The starting design was a 63-residue minibinder with three helices, and it had no reliably modelled position on its target, a hydrogenase maturation protease. All structures and binding changes described here were computed, not measured in the laboratory.

Target sequence: MGCVNGMIKAIGIGNRLMMDDGIAIEILENLKNNLESMGIQVIIGETDFQSCFHQLKEDDFVIILDAAYSGKAAGSIHLYNLEEVITTYGETGFQHDMSIFDLMRLYSNPLRGCLIGIEAAEAGFGCELSEALKGVFNEICLEVERIICEKVRWFSGYVK

Starting binder: MPYPPDDLRDLYFALRVGARFGNDEEVLEAIAEYLQNNYDKMSPKEREQFLSVIDALRERIKQ

Predicted complex (target, then binder):
Amino acid sequence: MGCVNGMIKAIGIGNRLMMDDGIAIEILENLKNNLESMGIQVIIGETDFQSCFHQLKEDDFVIILDAAYSGKAAGSIHLYNLEEVITTYGETGFQHDMSIFDLMRLYSNPLRGCLIGIEAAEAGFGCELSEALKGVFNEICLEVERIICEKVRWFSGYVK
Amino acid sequence: MPYPPDDLRDLYFALRVGARFGNDEEVLEAIAEYLQNNYDKMSPKEREQFLSVIDALRERIKQ
């Protein structure tokens, strides 16, 4: 059968050596067994996002996790539709950094899915999360898992 | 939301670029030099954080 496993992919990007910048990777490593049991492919991309992007296929539903630096409360969760992010991202003032947004704009077939941002408390040198994110890590994992499960049910309902 | 201090910003970007472009030895050397030059001004927590990154980079380079 195998039709479900190739359709939903969860990608964690970030840098484990920069404290909370590794939050998405820590979350996906924690959830990996549960997510895979639901047919979700977990991809730990770290900073090599371009390599991760080449694993994606046209009909995939892609869930991207990343740290957010928007000035909101540490550990808060931001949810964006990828189609909306691509449409509204790309204002002329951005630098030439290769971001997930820039990679999505280069492809002829836009990806479907969502971006889950986890607000960082601190992004300095260090291999561990900040104390602020450590204190709420299990809570963040539960909420991210709930969001992902919701998306899986929604995506599965679409193919009916 | 806290960002890296200005004196660490260049090292932060070097770590991300180096990991992406594969020159971890240059990044390791830069971080080790910063630690050496600033050791007496750093808190014990900051020292341990930098040492842990140095150890992780050394381990990655062995691979």

Each round mutated the best design so far, the incumbent, and compared the variant with it. Residues are the binder's unless marked as the target's.

## Round 1: V53L

V53L, in helix 3, scored below the starting design. Leucine lengthened a hydrophobic side chain, but neither version had a dependable placement on the target, so no contact could explain the difference.

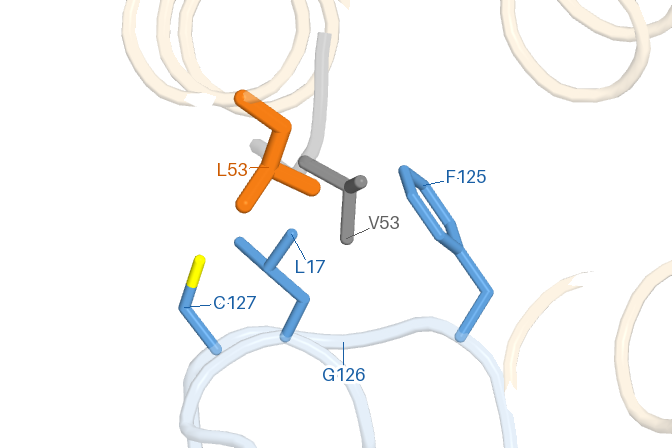
V53L near target L17, F125, G126 and C127, with the old side chain gray, the new one orange and target residues blue. Throughout, dashed lines are the polar contacts of just the one model drawn; the text goes by what most predictions agree on, which may be fewer bonds.

## Round 2: M1P and P4Q

M1P and P4Q, made together in the N-terminal loop, were disfavored by the calculation. The binding mode stayed uncertain, and their separate effects could not be distinguished.

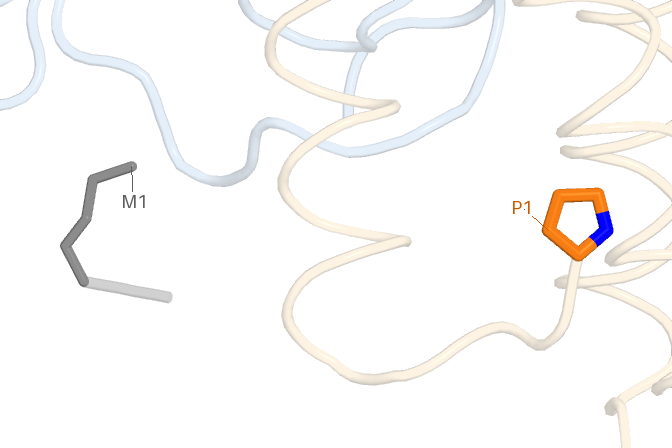
M1P, with the old binder superposed on the new pose and no target residue near enough to draw.

## Round 3: F50V

With F50V, predicted affinity decreased. Helix 3 traded an aromatic ring for a small branched side chain, but the complex was too poorly defined to show why that mattered.

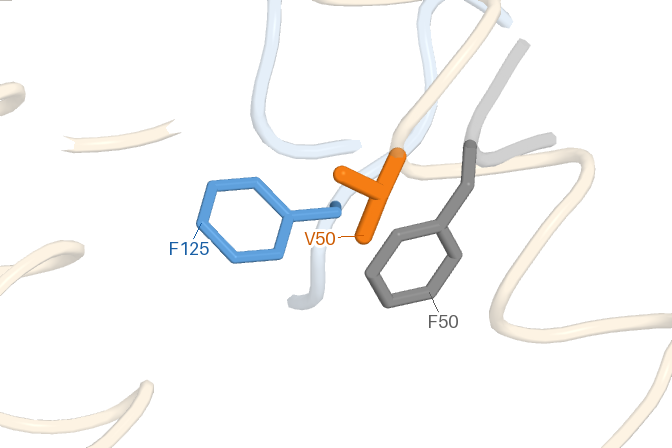
F50V beside target F125.

## Round 4: Y12E

The Y12E variant was expected to be a weaker binder. A carboxylate replaced a phenol ring in helix 1, again with no trustworthy contacts before or after.

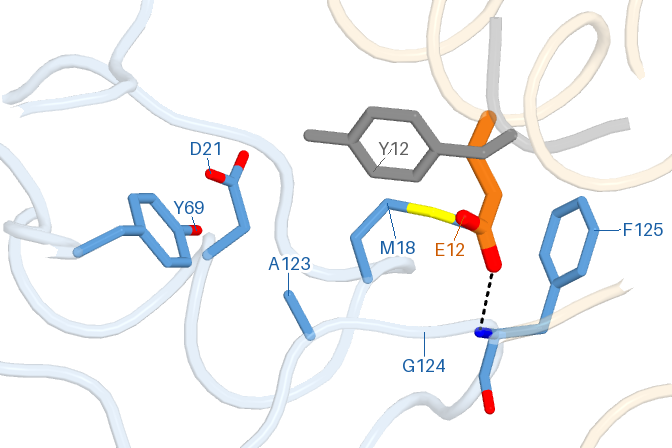
Y12E with target M18, D21, Y69 and A123 to F125.

## Round 5: D24Y

D24Y scored about level with the starting design. Exchanging a negative charge for an aromatic ring in helix 2 did not settle the binder on the target, and the starting design remained the incumbent.

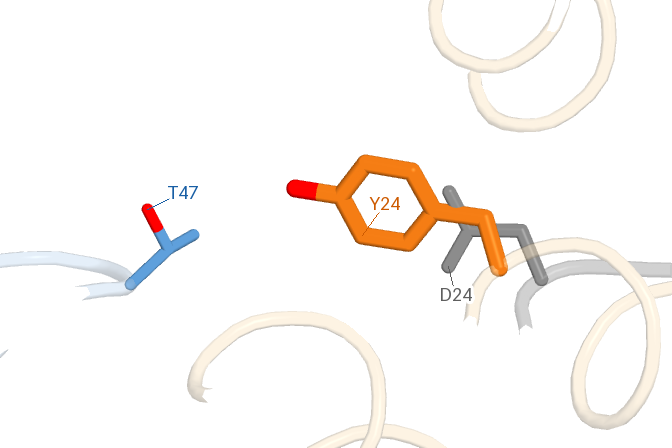
D24Y near target T47.

## Round 6: L8Y

L8Y, in helix 1, increased predicted affinity and became the incumbent. The binder now had a defined position, in which Y8 lay against target G124 and F125 and hydrogen-bonded to the backbone of the latter. Tyrosine probably helped anchor this target loop by pairing a flat packing surface with a hydroxyl group, neither of which leucine offered.

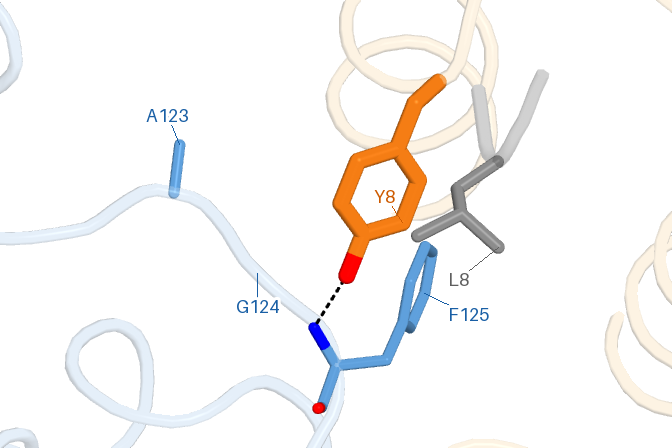
L8Y beside target A123, G124 and F125.

## Round 7: Y12K

Y12K was inferior by the score. Y12 had contacted target M18, Y69 and A123 to F125, with hydrogen bonds to Y69 and the M18 backbone. Lysine retained packing with target M18 and F125 and bonded to the A123 backbone instead.

The binder shifted, bringing L15 onto target L17 and M18, while Y8 left target G124 and both F13 and R16 left target Y69. A flexible chain apparently could not bridge the target's loops as the ring had.

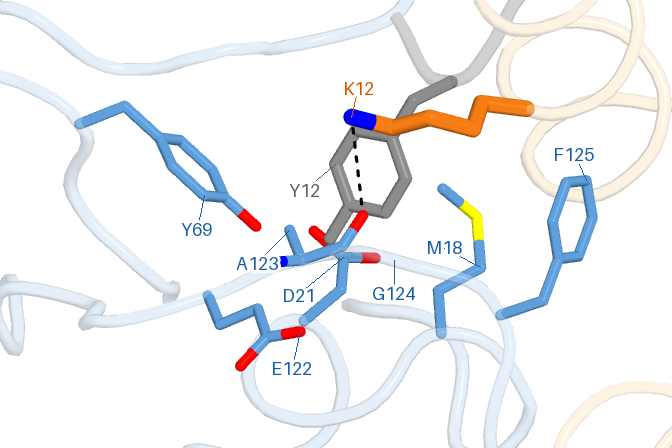
Y12K with target M18, D21, Y69 and E122 to F125.

## Round 8: F50V

F50V, now made with Y8 present, scored far below the incumbent. F50 had rested against target F125, and with valine the binder no longer had a reliable placement. The shorter side chain plausibly left a gap in the hydrophobic surface around that target ring.

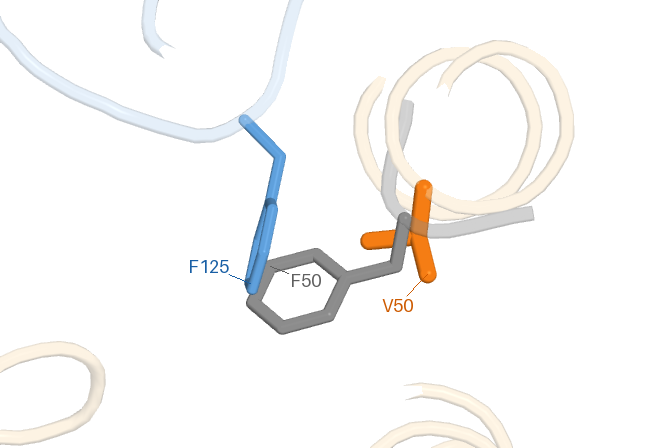
F50V next to target F125.

## Round 9: L11Y

L11Y, in helix 1, was strongly disfavored by the calculation. L11 had also touched target F125, and the binding mode became uncertain once it was replaced. The larger, more polar tyrosine may not have fitted a space suited to leucine.

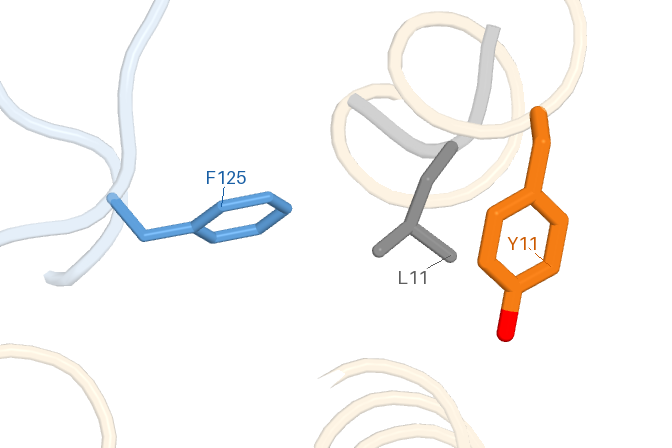
L11Y and target F125, with the variant superposed on the earlier design's pose.

## Round 10: I31L

The I31L variant was expected to be a stronger binder and took over as incumbent. Both isomers packed against target F125 from helix 2, so the contacts did not explain the gain. Leucine's different branching or greater helix propensity may have contributed.

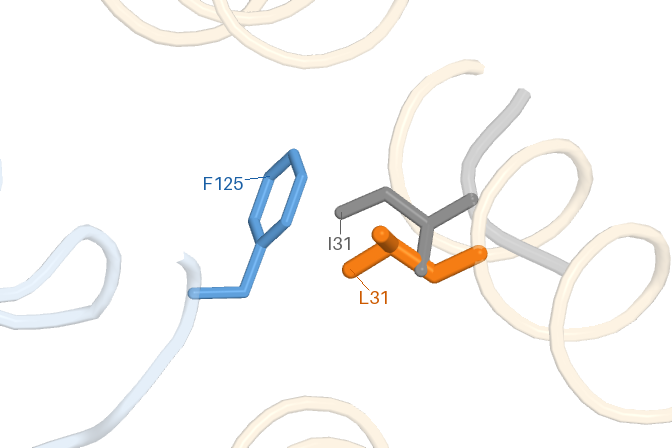
I31L beside target F125.

## Round 11: F13M

Predicted affinity fell with F13M. From helix 1, phenylalanine had reached target Y69, H96 and A123, whereas methionine met only Y69. A broad, nonpolar ring may have suited this partly aromatic patch better than a flexible chain.

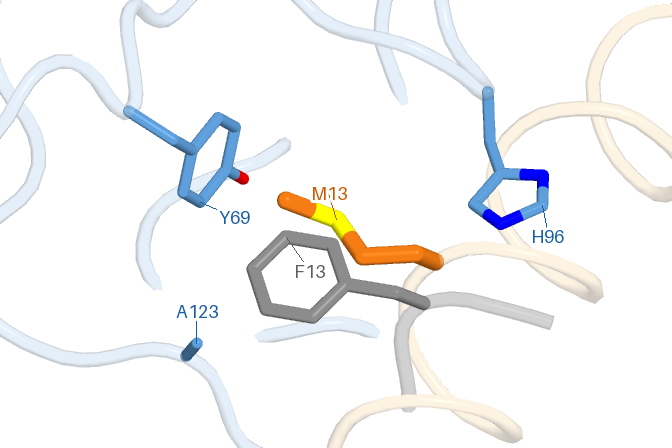
F13M with target Y69, H96 and A123.

## Round 12: P5A and Q49R

P5A and Q49R together were superior by the score, and both were carried forward. Position 5, in helix 1, made no persistent target contact as either residue. In helix 3, Q49 had only grazed target M19 and F125, whereas the longer arginine packed against target M19 and G126. F13 meanwhile lost its contact with target A123.

The arginine's reach offered a possible explanation, but removing proline could also have affected helix 1, and neither mutation was tested alone.

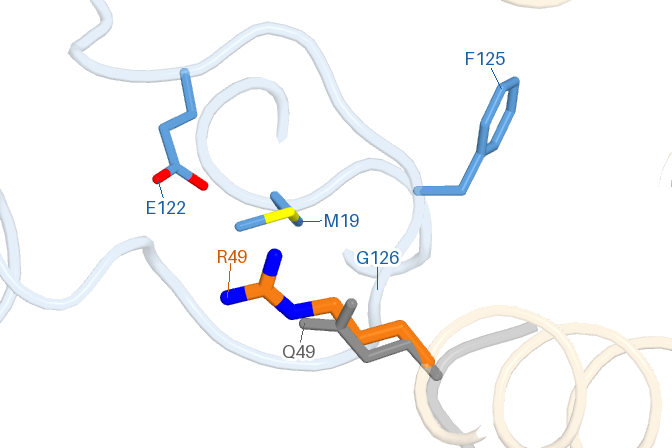
Q49R with target M19, E122, F125 and G126.

## Round 13: A19V

A19V, in helix 1, caused a large decrease in predicted affinity. Alanine had touched target N15, but valine found no stable partner. The binder moved, placing L15 against target L17 and M18 at the expense of Y8's contact with target G124 and the hydrogen bonds from Y8 and Y12 to the target backbone. Valine branches close to the main chain, which may have been awkward at this helical position.

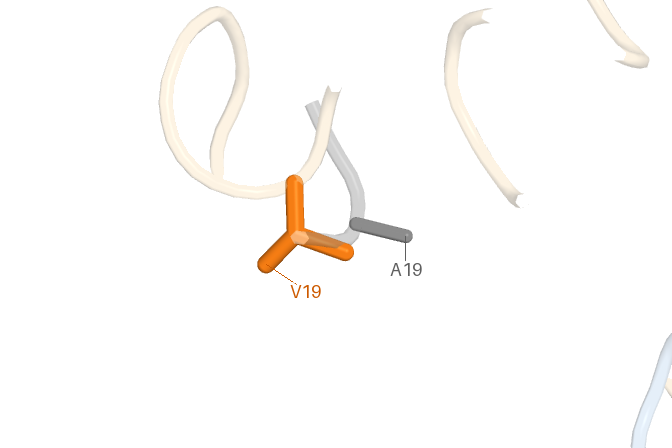
A19V, with the old binder overlaid on the new pose and no target residue close enough to show.

## Round 14: Y12Q

The Y12Q variant was expected to be a much weaker binder. Glutamine kept packing with target M18 and F125 but made neither of tyrosine's hydrogen bonds. Although L15 gained target L17 and M18, F13 lost target Y69 and H96, and R16 lost its salt bridge to target D66. Hydrogen-bonding capacity without the ring seemed insufficient to hold neighboring residues in place.

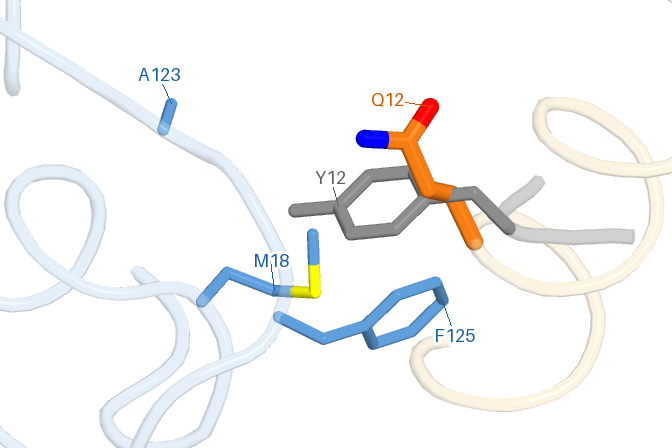
Y12Q with target M18, A123 and F125, the old binder overlaid on the new pose.

## Round 15: A19L

A19L was favored by the calculation and became the incumbent. Leucine preserved alanine's contact with target N15 and extended to the hydrophobic target M18. Set beside the valine result, this suggested that shape mattered more than bulk, since leucine branches farther from the backbone, reaches farther and is better accommodated in a helix.

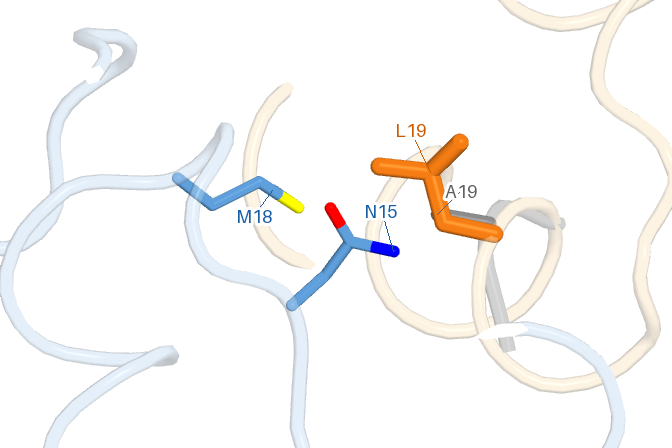
A19L beside target N15 and M18.

## Round 16: R16I

With R16I, in helix 1, predicted affinity dropped sharply. Arginine had formed salt bridges with target D21 and D66 while lying against target M18 and Y69. Isoleucine made no lasting contact. As the binder shifted, L15 gained target M18, but Y12 lost its packing with target Y69 and G124 and its bond to the M18 backbone. The acidic pair most likely required a long, positively charged partner.

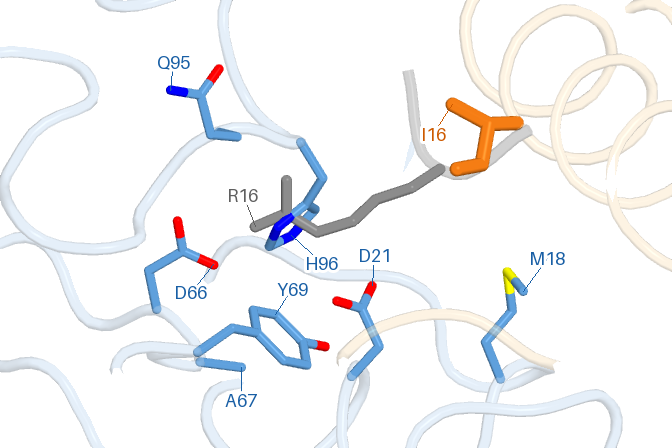
R16I with nearby target residues, including M18, D21, D66 and Y69.

## Round 17: F13H

F13H scored below the incumbent. Both rings packed against target Y69, leaving the decrease unexplained by contacts alone. Together with the methionine result, it suggested a preference for a ring that was both large and nonpolar.

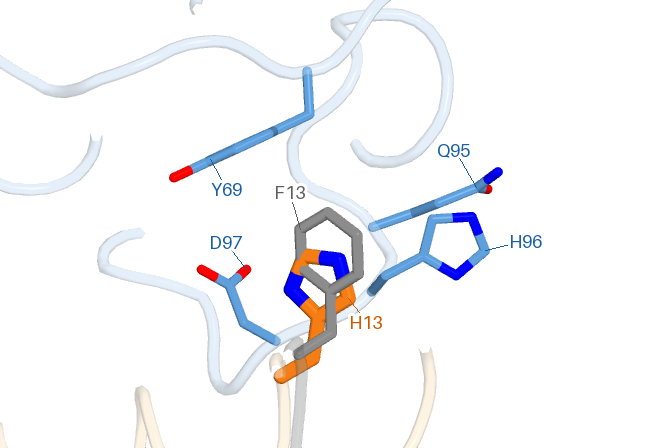
F13H with target Y69, Q95, H96 and D97.

## Round 18: Y12G

Y12G was markedly inferior by the score. Tyrosine's packing and hydrogen bonds gave way to a marginal contact with target F125. The losses spread along helix 1, where F13 left target Y69, R16 lost its salt bridge to target D66, and L19 left target M18. Glycine presumably emptied the center of the interface and may also have loosened the helix.

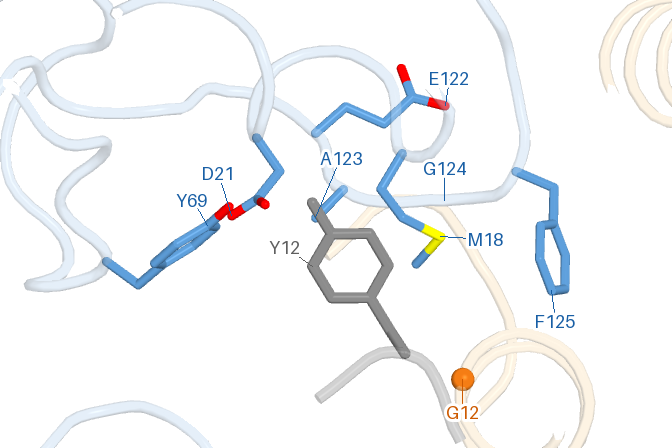
Y12G with target M18, D21, Y69 and E122 to F125.

## Round 19: Y12Q and L15A

Combining Y12Q with L15A, both in helix 1, decreased predicted affinity. In place of tyrosine's broad contacts, glutamine touched target G124 and bonded to the target A123 backbone. A15 still met target F125, as leucine had. Y8 lost target G124, F13 lost target Y69, and the salt bridge from R16 to target D66 broke.

The decrease was smaller than for Y12Q alone, but the incumbent had since gained L19, so the difference could not be assigned to L15A.

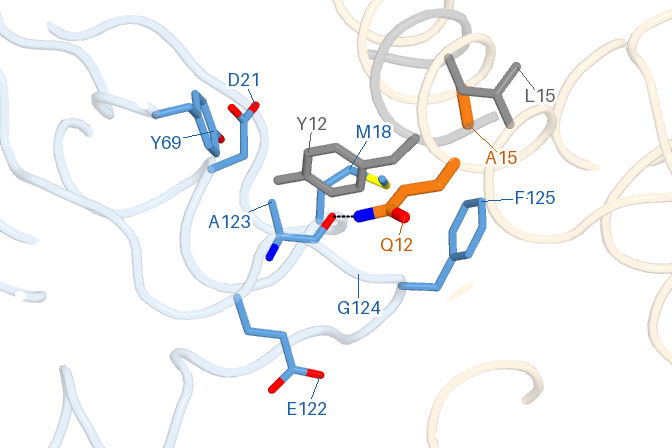
Y12Q and L15A with target M18, D21, Y69 and E122 to F125.

## The final design

The best design overall was that of round 15, carrying P5A, L8Y, A19L, I31L and Q49R. It scored far above the starting design and had a confidently modelled interface.

Final binder: MPYPADDYRDLYFALRVGLRFGNDEEVLEALAEYLQNNYDKMSPKERERFLSVIDALRERIKQ

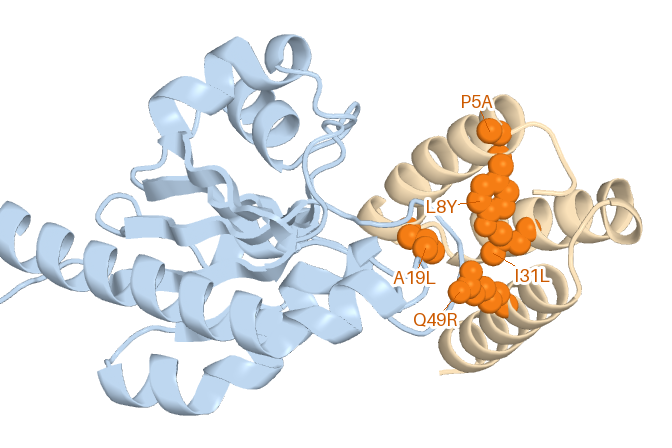
The final complex, with the target pale blue, the binder pale orange and side chains that differ from the start as orange spheres.

## What the predictions favored

The predictions favored a hydrophobic cradle for target F125, built from all three helices by Y8, L11, Y12, L15, L31, F50 and V53. Fit appeared to matter here: leucine was preferred to tyrosine at 11 and to isoleucine at 31, and phenylalanine to valine at 50. Tyrosines at 8 and 12 combined ring packing with hydrogen bonds to the target's loop backbones, and every variant that replaced Y12 scored lower.

Farther along helix 1, the calculation favored phenylalanine at 13 against target Y69, arginine at 16 against target D21 and D66, and leucine at 19 against target N15 and M18. R49 packed against target M19 and G126 and formed a salt bridge with target E122 in the final model, although its benefit was never separated from that of P5A.

Other modelled contacts went untested by mutation. R20 also paired with target D21 and D66, F21 lay against target F49, Q50 and L103, L57 met target L17, and R60 met target T47.

The changes to avoid, by these predictions, were removing the aromatic ring at 12 or 50, putting tyrosine at 11, methionine or histidine at 13, or valine at 19, and replacing the charged arginine at 16 with a short hydrophobic side chain.